# An antibody against a Solimonas DUF1161 protein, side chain by side chain

An arginine sits on a loop of this target, a DUF1161 domain-containing protein from Solimonas, between a glutamate-rich helix and a strand. The binder facing it is an antibody Fv. All structures and outcomes here come from computation, and none has been measured.

The target: MRHILLGTVLATMATPALPAKACEELGAEISAKIEAKGIRGYSLRLVPAAQVGDQTVVGSCESGAMKLVYRRQ

The starting design: VH: EVQLVQSGAEVKKPGESLKISCKGSGYTFTSYAIGWVRQMPGKGLEWMGIIYLDDSATRYSPSFQGQVTISADKSISTAYLQWSSLKASDTAMYYCARQNFPDAQFAFDIWGQGTMVTVSS VL: DIQMTQSPSTLSASVGDRVTITCRASQSVLGARAWYQQRPGKAPKLLIYKFSTRASGVPSRFSGSGSGTEFTLTISSLQPDDFATYYCQHYNFYNKQWTFGQGTKVEIK

Co-folded model of the target and the binder:
Amino acid sequence: MRHILLGTVLATMATPALPAKACEELGAEISAKIEAKGIRGYSLRLVPAAQVGDQTVVGSCESGAMKLVYRRQ
Amino acid sequence: EVQLVQSGAEVKKPGESLKISCKGSGYTFTSYAIGWVRQMPGKGLEWMGIIYLDDSATRYSPSFQGQVTISADKSISTAYLQWSSLKASDTAMYYCARQNFPDAQFAFDIWGQGTMVTVSS
Amino acid sequence: DIQMTQSPSTLSASVGDRVTITCRASQSVLGARAWYQQRPGKAPKLLIYKFSTRASGVPSRFSGSGSGTEFTLTISSLQPDDFATYYCQHYNFYNKQWTFGQGTKVEIK
């Protein structure tokens, strides 16, 4: 199954001024989309932008300071 | 109307097996998940595990892994919670609840009425 | 493992009072949040999900707020039907597990 939401990375820069809440709301939306496709063997984590490295980014929040990273398990 | 209807109260002895049921109606059963929640007498709610009805995948709380089996029969819109050997400490109210994904974002929006299980010598 | 600790555990209040219940997570972990009401002898009922969204049919006196490790349920003017036990819940996006708080019983003063 290849229903990974990779296309959202660059489009999510308009982060509101509500730091942790906005990230959690975005994470919930992304997790909901992934699981609606029947994918449950994954993890979603919030990491600082500087710590992303080669990880797959599926969302961005806190004005780009934080990234939601996806890993298939 | 959307409902979860559970099987009736059970009185059992330690060592006996038990399988209780949760029947969904008024919605597309296989489009949602069913979670199981324990409430010991006078205590709070404890999530036990969940079954996803599209593919029958299960996930258990670490506290309940290996202690119970969660299953379903999709043809009759019914989920089950099962013990192979009951203990007195299994005395509790057991609820099934529907995970309303994505409308309620992982919350449990519809609850069964509960099944009281009493295990005593 | 995430533990959810509610405070207070028991609260005595009068009709018309403003009531605030706090739920604190033991770790800062990305997840979804919800609140449930359980009246004596009844099944739990969903009140709030997505931190602050009221479920269908829930009166506007119930509100949710907070972020990170702490979130709250507020009842702006307590009514007779609100004497119940309230549970917070966290769904962990990393390990896909639900955790309930231990409950807060709201009793009549």

Numbering runs sequentially along each chain, with no antibody scheme. That arginine is R40, and it initially meets heavy Y52, D54 and D55. Both antibody chains touch the helix, and the light chain also reaches the strand. Each round is compared with the baseline, the best design so far.

## Light CDR3 and the helix face

Q: With light F93L, would the binder hold the target more firmly?

A: Yes, the prediction is a firmer hold, and L93 joins the baseline. Like the phenylalanine, this CDR3 leucine rests on target G27 and A28. Light F51 gains contact with target E25 and A28, while heavy F101 leaves A32 and A36. Glycine and alanine offer a shallow surface, and a smaller nonpolar side chain may let the light chain settle closer to it.

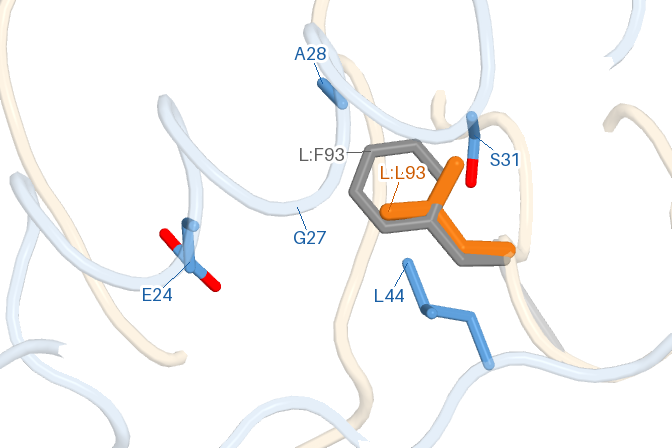
Light F93L near target G27 and A28, with the old side chain gray, the new one orange and target residues blue. Here and below, any dashes link polar atoms that lie close in one sampled model; a bond that most other predictions lack is treated as absent in the text.

Q: What do heavy Q105R, light L93Y and light K96G together do to the interaction?

A: They loosen it greatly in the model, so the baseline stands. Beforehand, heavy Q105 touches target A28, light L93 covers G27 and A28, and light K96 meets E35 and hydrogen-bonds to the Y42 backbone. Afterward, the binder cannot be placed reliably. Crowding at the helix or the missing lysine could be responsible, but the replacements cannot be judged separately.

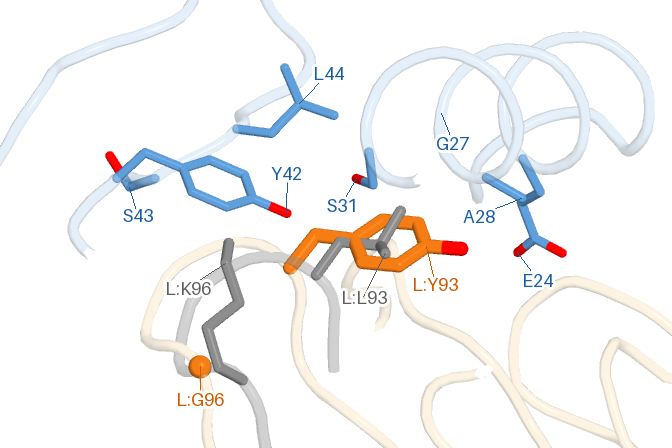
Light L93Y and K96G, with target G27, A28 and Y42.

Q: Does combining light L30V, Y91R and L93W help or hurt?

A: It hurts predicted binding badly, and none is kept. Shortening light L30 in CDR1 gives up its packing against target P19, E24 and L46. Light R91 turns a hydrogen bond with target E35 into a salt bridge, and W93 adds contact with L44, while light F51 loses A28. The lost packing may outweigh the additions, though no single replacement can be blamed.

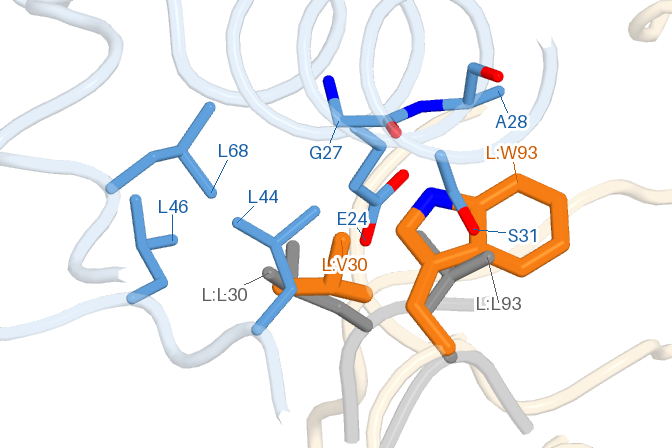
Light L93W and L30V, with target E24, G27, A28, L44 and L46.

## The CDR2 loops and the target's charges

Q: After heavy D55P, does binding go down?

A: No, predicted binding stays level, and the baseline keeps D55. The proline touches target G38 in place of the aspartate's salt bridge to R40, and heavy D54 loses its bridge too. Light Y94 also leaves target S43. These charge pairs appear dispensable here, perhaps because water competes well for charges on a loop.

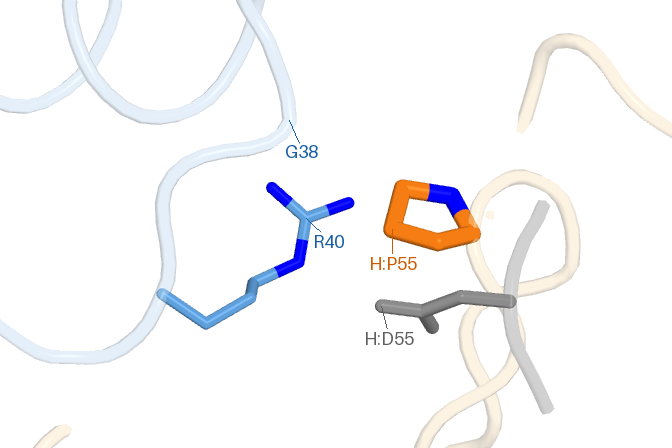
Heavy D55P beside target G38 and R40.

Q: Does light S52R tighten or loosen the modelled complex?

A: It tightens the complex, and R52 is carried forward. The serine only grazes target K21, whereas arginine reaches E25 and forms a salt bridge. Light L93 also gains target S31, although light Y94 loses S43. A long, positive side chain plausibly suits this acidic stretch of helix.

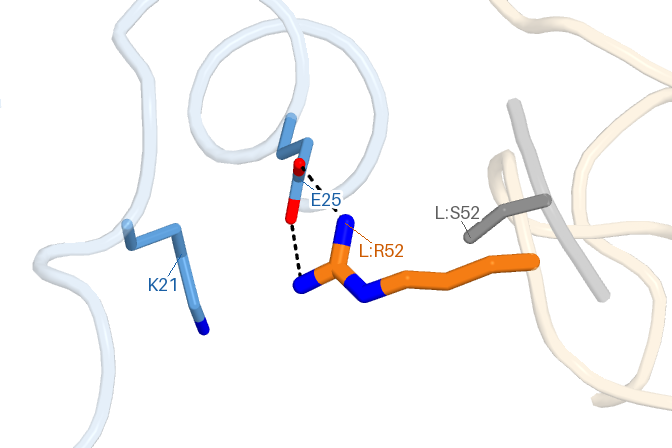
Light S52R near target K21 and E25.

Q: Does heavy Y52F strengthen the binder's hold?

A: No, the computed hold is roughly the same, and Y52 stays. Either ring lies against target R40. Aromatic faces pair well with arginine's flat, charged end, and the tyrosine hydroxyl seems to add little.

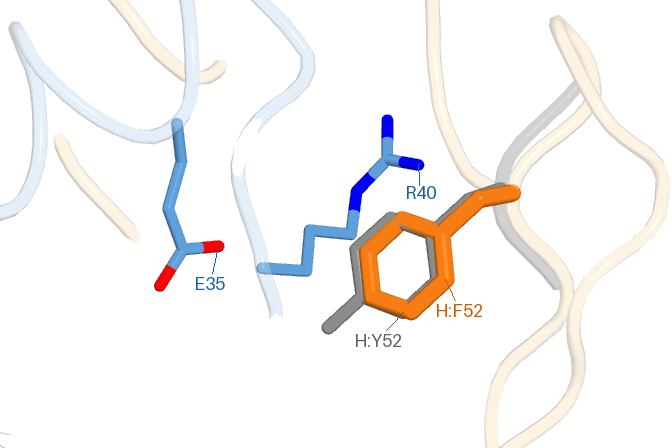
Heavy Y52F with target E35 and R40.

## Light CDR3 between helix and strand

Q: Would light L93H give a firmer grip?

A: No, the predicted grip is much weaker, so leucine remains. Histidine keeps the contacts with target G27, A28 and S31 and adds hydrogen bonds to S31 and the A28 backbone. Light L30 and Y94 gain contacts as well, so the contacts do not explain the drop. Possibly, removing water from a polar ring costs more than its new bonds repay.

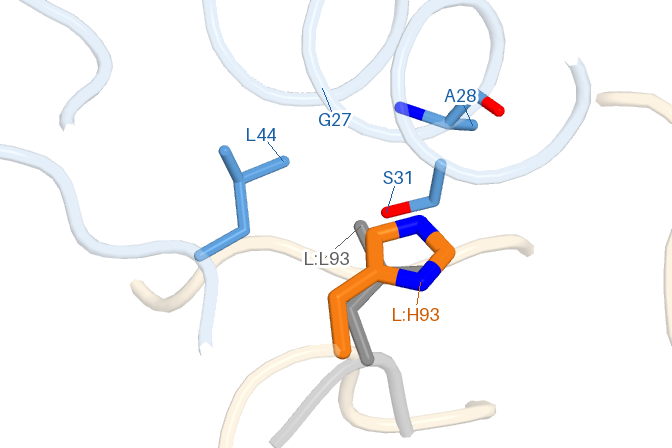
Light L93H against target G27, A28 and S31.

Q: What happens to the interaction with light A32V, Y94D and K96R?

A: It is predicted to tighten, and all three enter the baseline. In CDR1, light V32 sits against target A28, which alanine only brushed. Light Y94 has no consistent contact in the outgoing baseline, but D94 hydrogen-bonds to target S43 and forms a salt bridge with R45. Light R96 keeps the lysine's packing on target Y42 and adds hydrogen bonds to Q73 and the backbones of R40 and Y42.

Light L30 also spreads onto target L44, R45 and L68, while heavy F101 loses packing on E35 and light L93 leaves A28. A better polar match along the strand is a likely reason for the gain, but the credit belongs to the group.

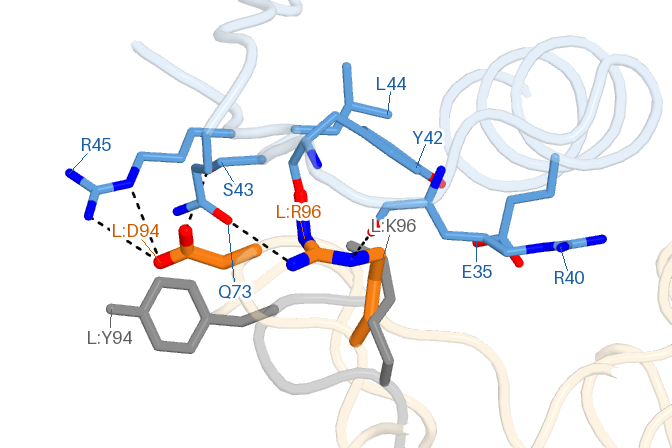
Light K96R and Y94D, with target R40, Y42, S43, R45 and Q73.

Q: On this new baseline, does light L93H help or hurt?

A: It hurts predicted binding, less severely than before, and is dropped. Both residues touch target G27, S31 and L44 and make a backbone hydrogen bond with L44. Histidine adds a bond to S31, but light D94 loses its salt bridge to R45 and heavy F106 loses target A32. Two settings now suggest that this spot prefers leucine to a polar ring.

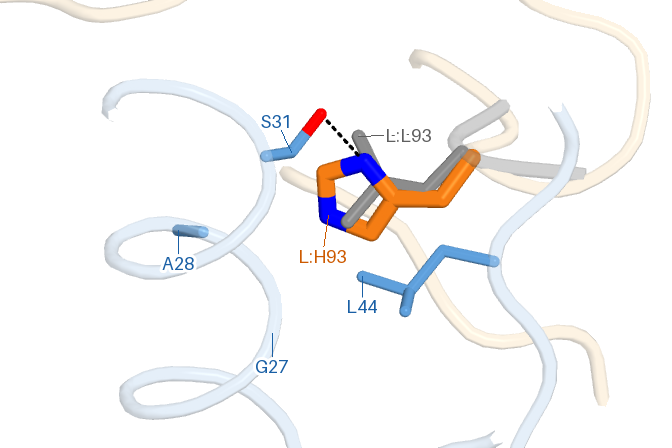
Light L93H with target G27, S31 and L44.

## The heavy chain along the helix and loop

Q: Does binding fall after heavy F101Y?

A: No, it stays level in the model, and F101 is retained. This CDR3 phenylalanine now only skims target E35, A36 and R40, and tyrosine likewise skims E35 and A36. The added hydroxyl apparently finds no useful partner.

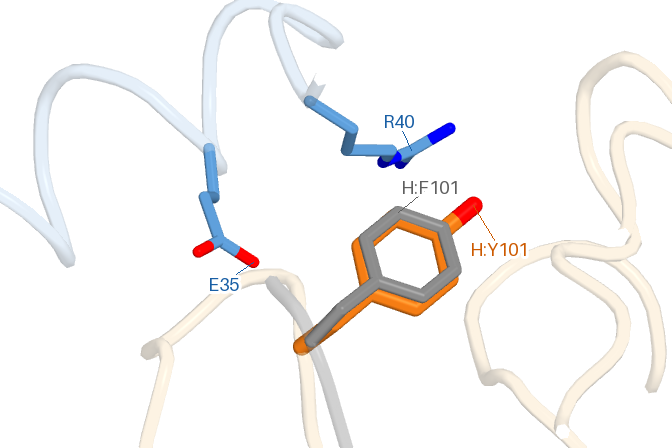
Heavy F101Y near target E35 and R40.

Q: In the model, does heavy D55Y tighten or loosen the complex?

A: It loosens the complex sharply, so D55 stays. Tyrosine exchanges the salt bridge to target R40 for contact with G38. Proline makes the same exchange harmlessly on an earlier baseline, so the lost charge is unlikely to be the whole story. The bulky ring may fit poorly against this loop.

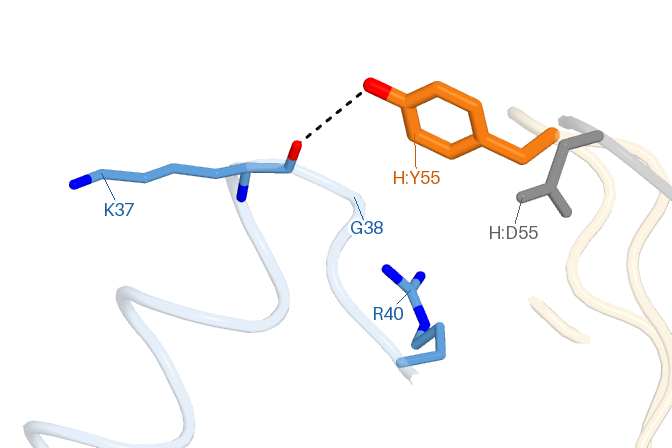
Heavy D55Y beside target K37, G38 and R40.

Q: Does heavy P102R strengthen binding?

A: No, predicted binding stays about where it is, and the replacement is not kept. Proline has no lasting target contact, while arginine reaches target A36. Heavy F106 gains A28 and light L30 loses L68. Alanine offers no partner for the new charge, which may be why the extra reach earns nothing.

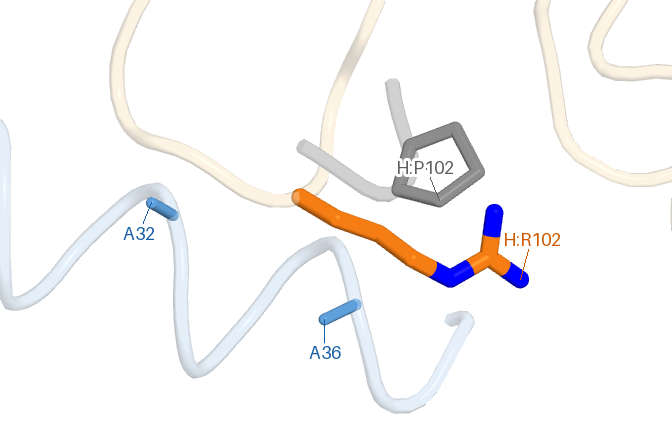
Heavy P102R near target A32 and A36.

Q: With heavy A33W, would the binder hold on more firmly?

A: No, less firmly by prediction, and alanine remains. This CDR1 position goes from no stable contact to packing against target E35, while light L30 loses target L44. The large ring may crowd the glutamate or shift the binder off its light-chain contacts.

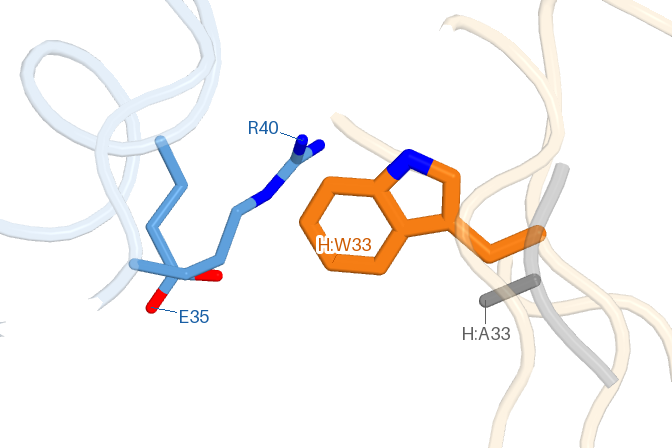
Heavy A33W with target E35 and R40.

Q: What does heavy A104G do to the interaction?

A: Nothing notable in the model, and A104 stays. Removing the methyl group reduces packing on target A32 to a glancing touch, and light L30 loses R45. Both contacts seem to be minor.

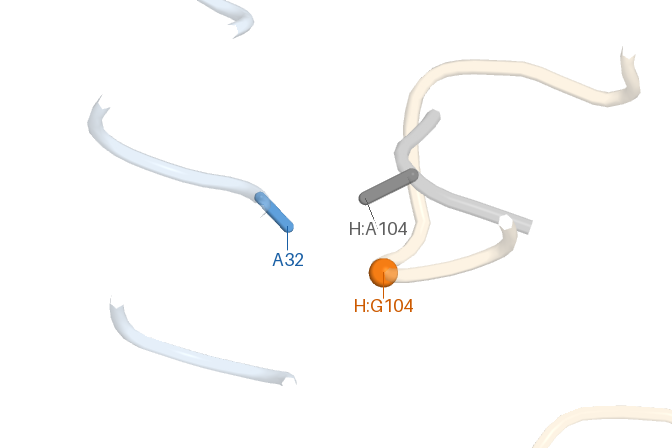
Heavy A104G beside target A32.

Q: Does heavy Y52K help or hurt?

A: It hurts predicted binding greatly and is discarded. The ring against target R40 gives way to a positive charge close to that positive arginine. Light R96 also loses its packing on R40, and light framework G68 loses a backbone hydrogen bond to target E24. Since phenylalanine is tolerated here, repulsion and the missing ring are the likely causes.

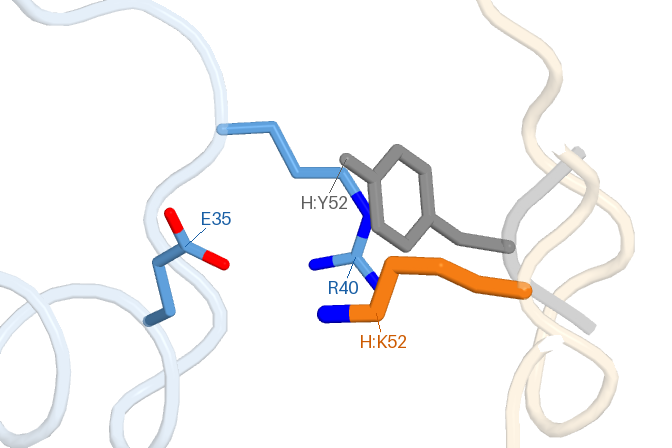
Heavy Y52K near target E35 and R40.

## What the target wants

The best design carries light A32V, S52R, F93L, Y94D and K96R, with the heavy chain unchanged. Its interface is confidently modelled, and it is predicted to bind far better than the start.

The final design: VH: EVQLVQSGAEVKKPGESLKISCKGSGYTFTSYAIGWVRQMPGKGLEWMGIIYLDDSATRYSPSFQGQVTISADKSISTAYLQWSSLKASDTAMYYCARQNFPDAQFAFDIWGQGTMVTVSS VL: DIQMTQSPSTLSASVGDRVTITCRASQSVLGVRAWYQQRPGKAPKLLIYKFRTRASGVPSRFSGSGSGTEFTLTISSLQPDDFATYYCQHYNLDNRQWTFGQGTKVEIK

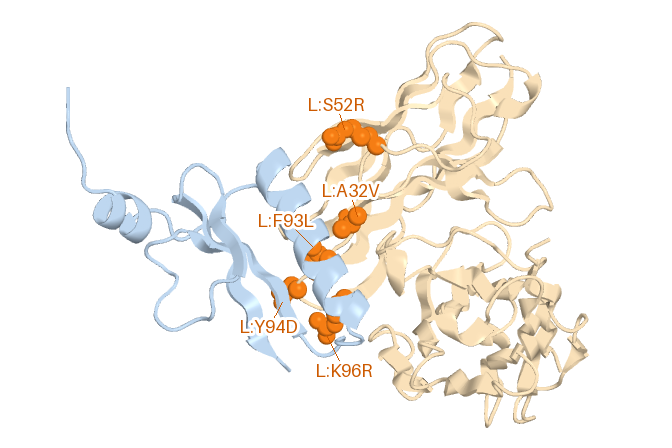
The final complex, with the target pale blue, the binder pale orange and side chains that differ from the start as orange spheres.

Along the helix, the predictions favor leucine at light 93, against target G27 and S31, and arginine at light 52, facing E25. Light R33 pairs with target E24, light F51 covers E24, E25 and A28, and light Y91 and heavy F106 meet E35, though none of these is tested alone.

Along the strand, they favor light D94 for target S43 and R45 and light R96 for the R40 and Y42 backbone, as a package with light V32 on A28. Light L30 supplies nonpolar packing against target L44, L46 and L68.

At target R40, they favor an aromatic ring at heavy 52, while the neighboring salt bridges look negotiable. They argue against lysine at heavy 52, bulky rings at heavy 33 and 55, and histidine at light 93, even where such replacements add contacts.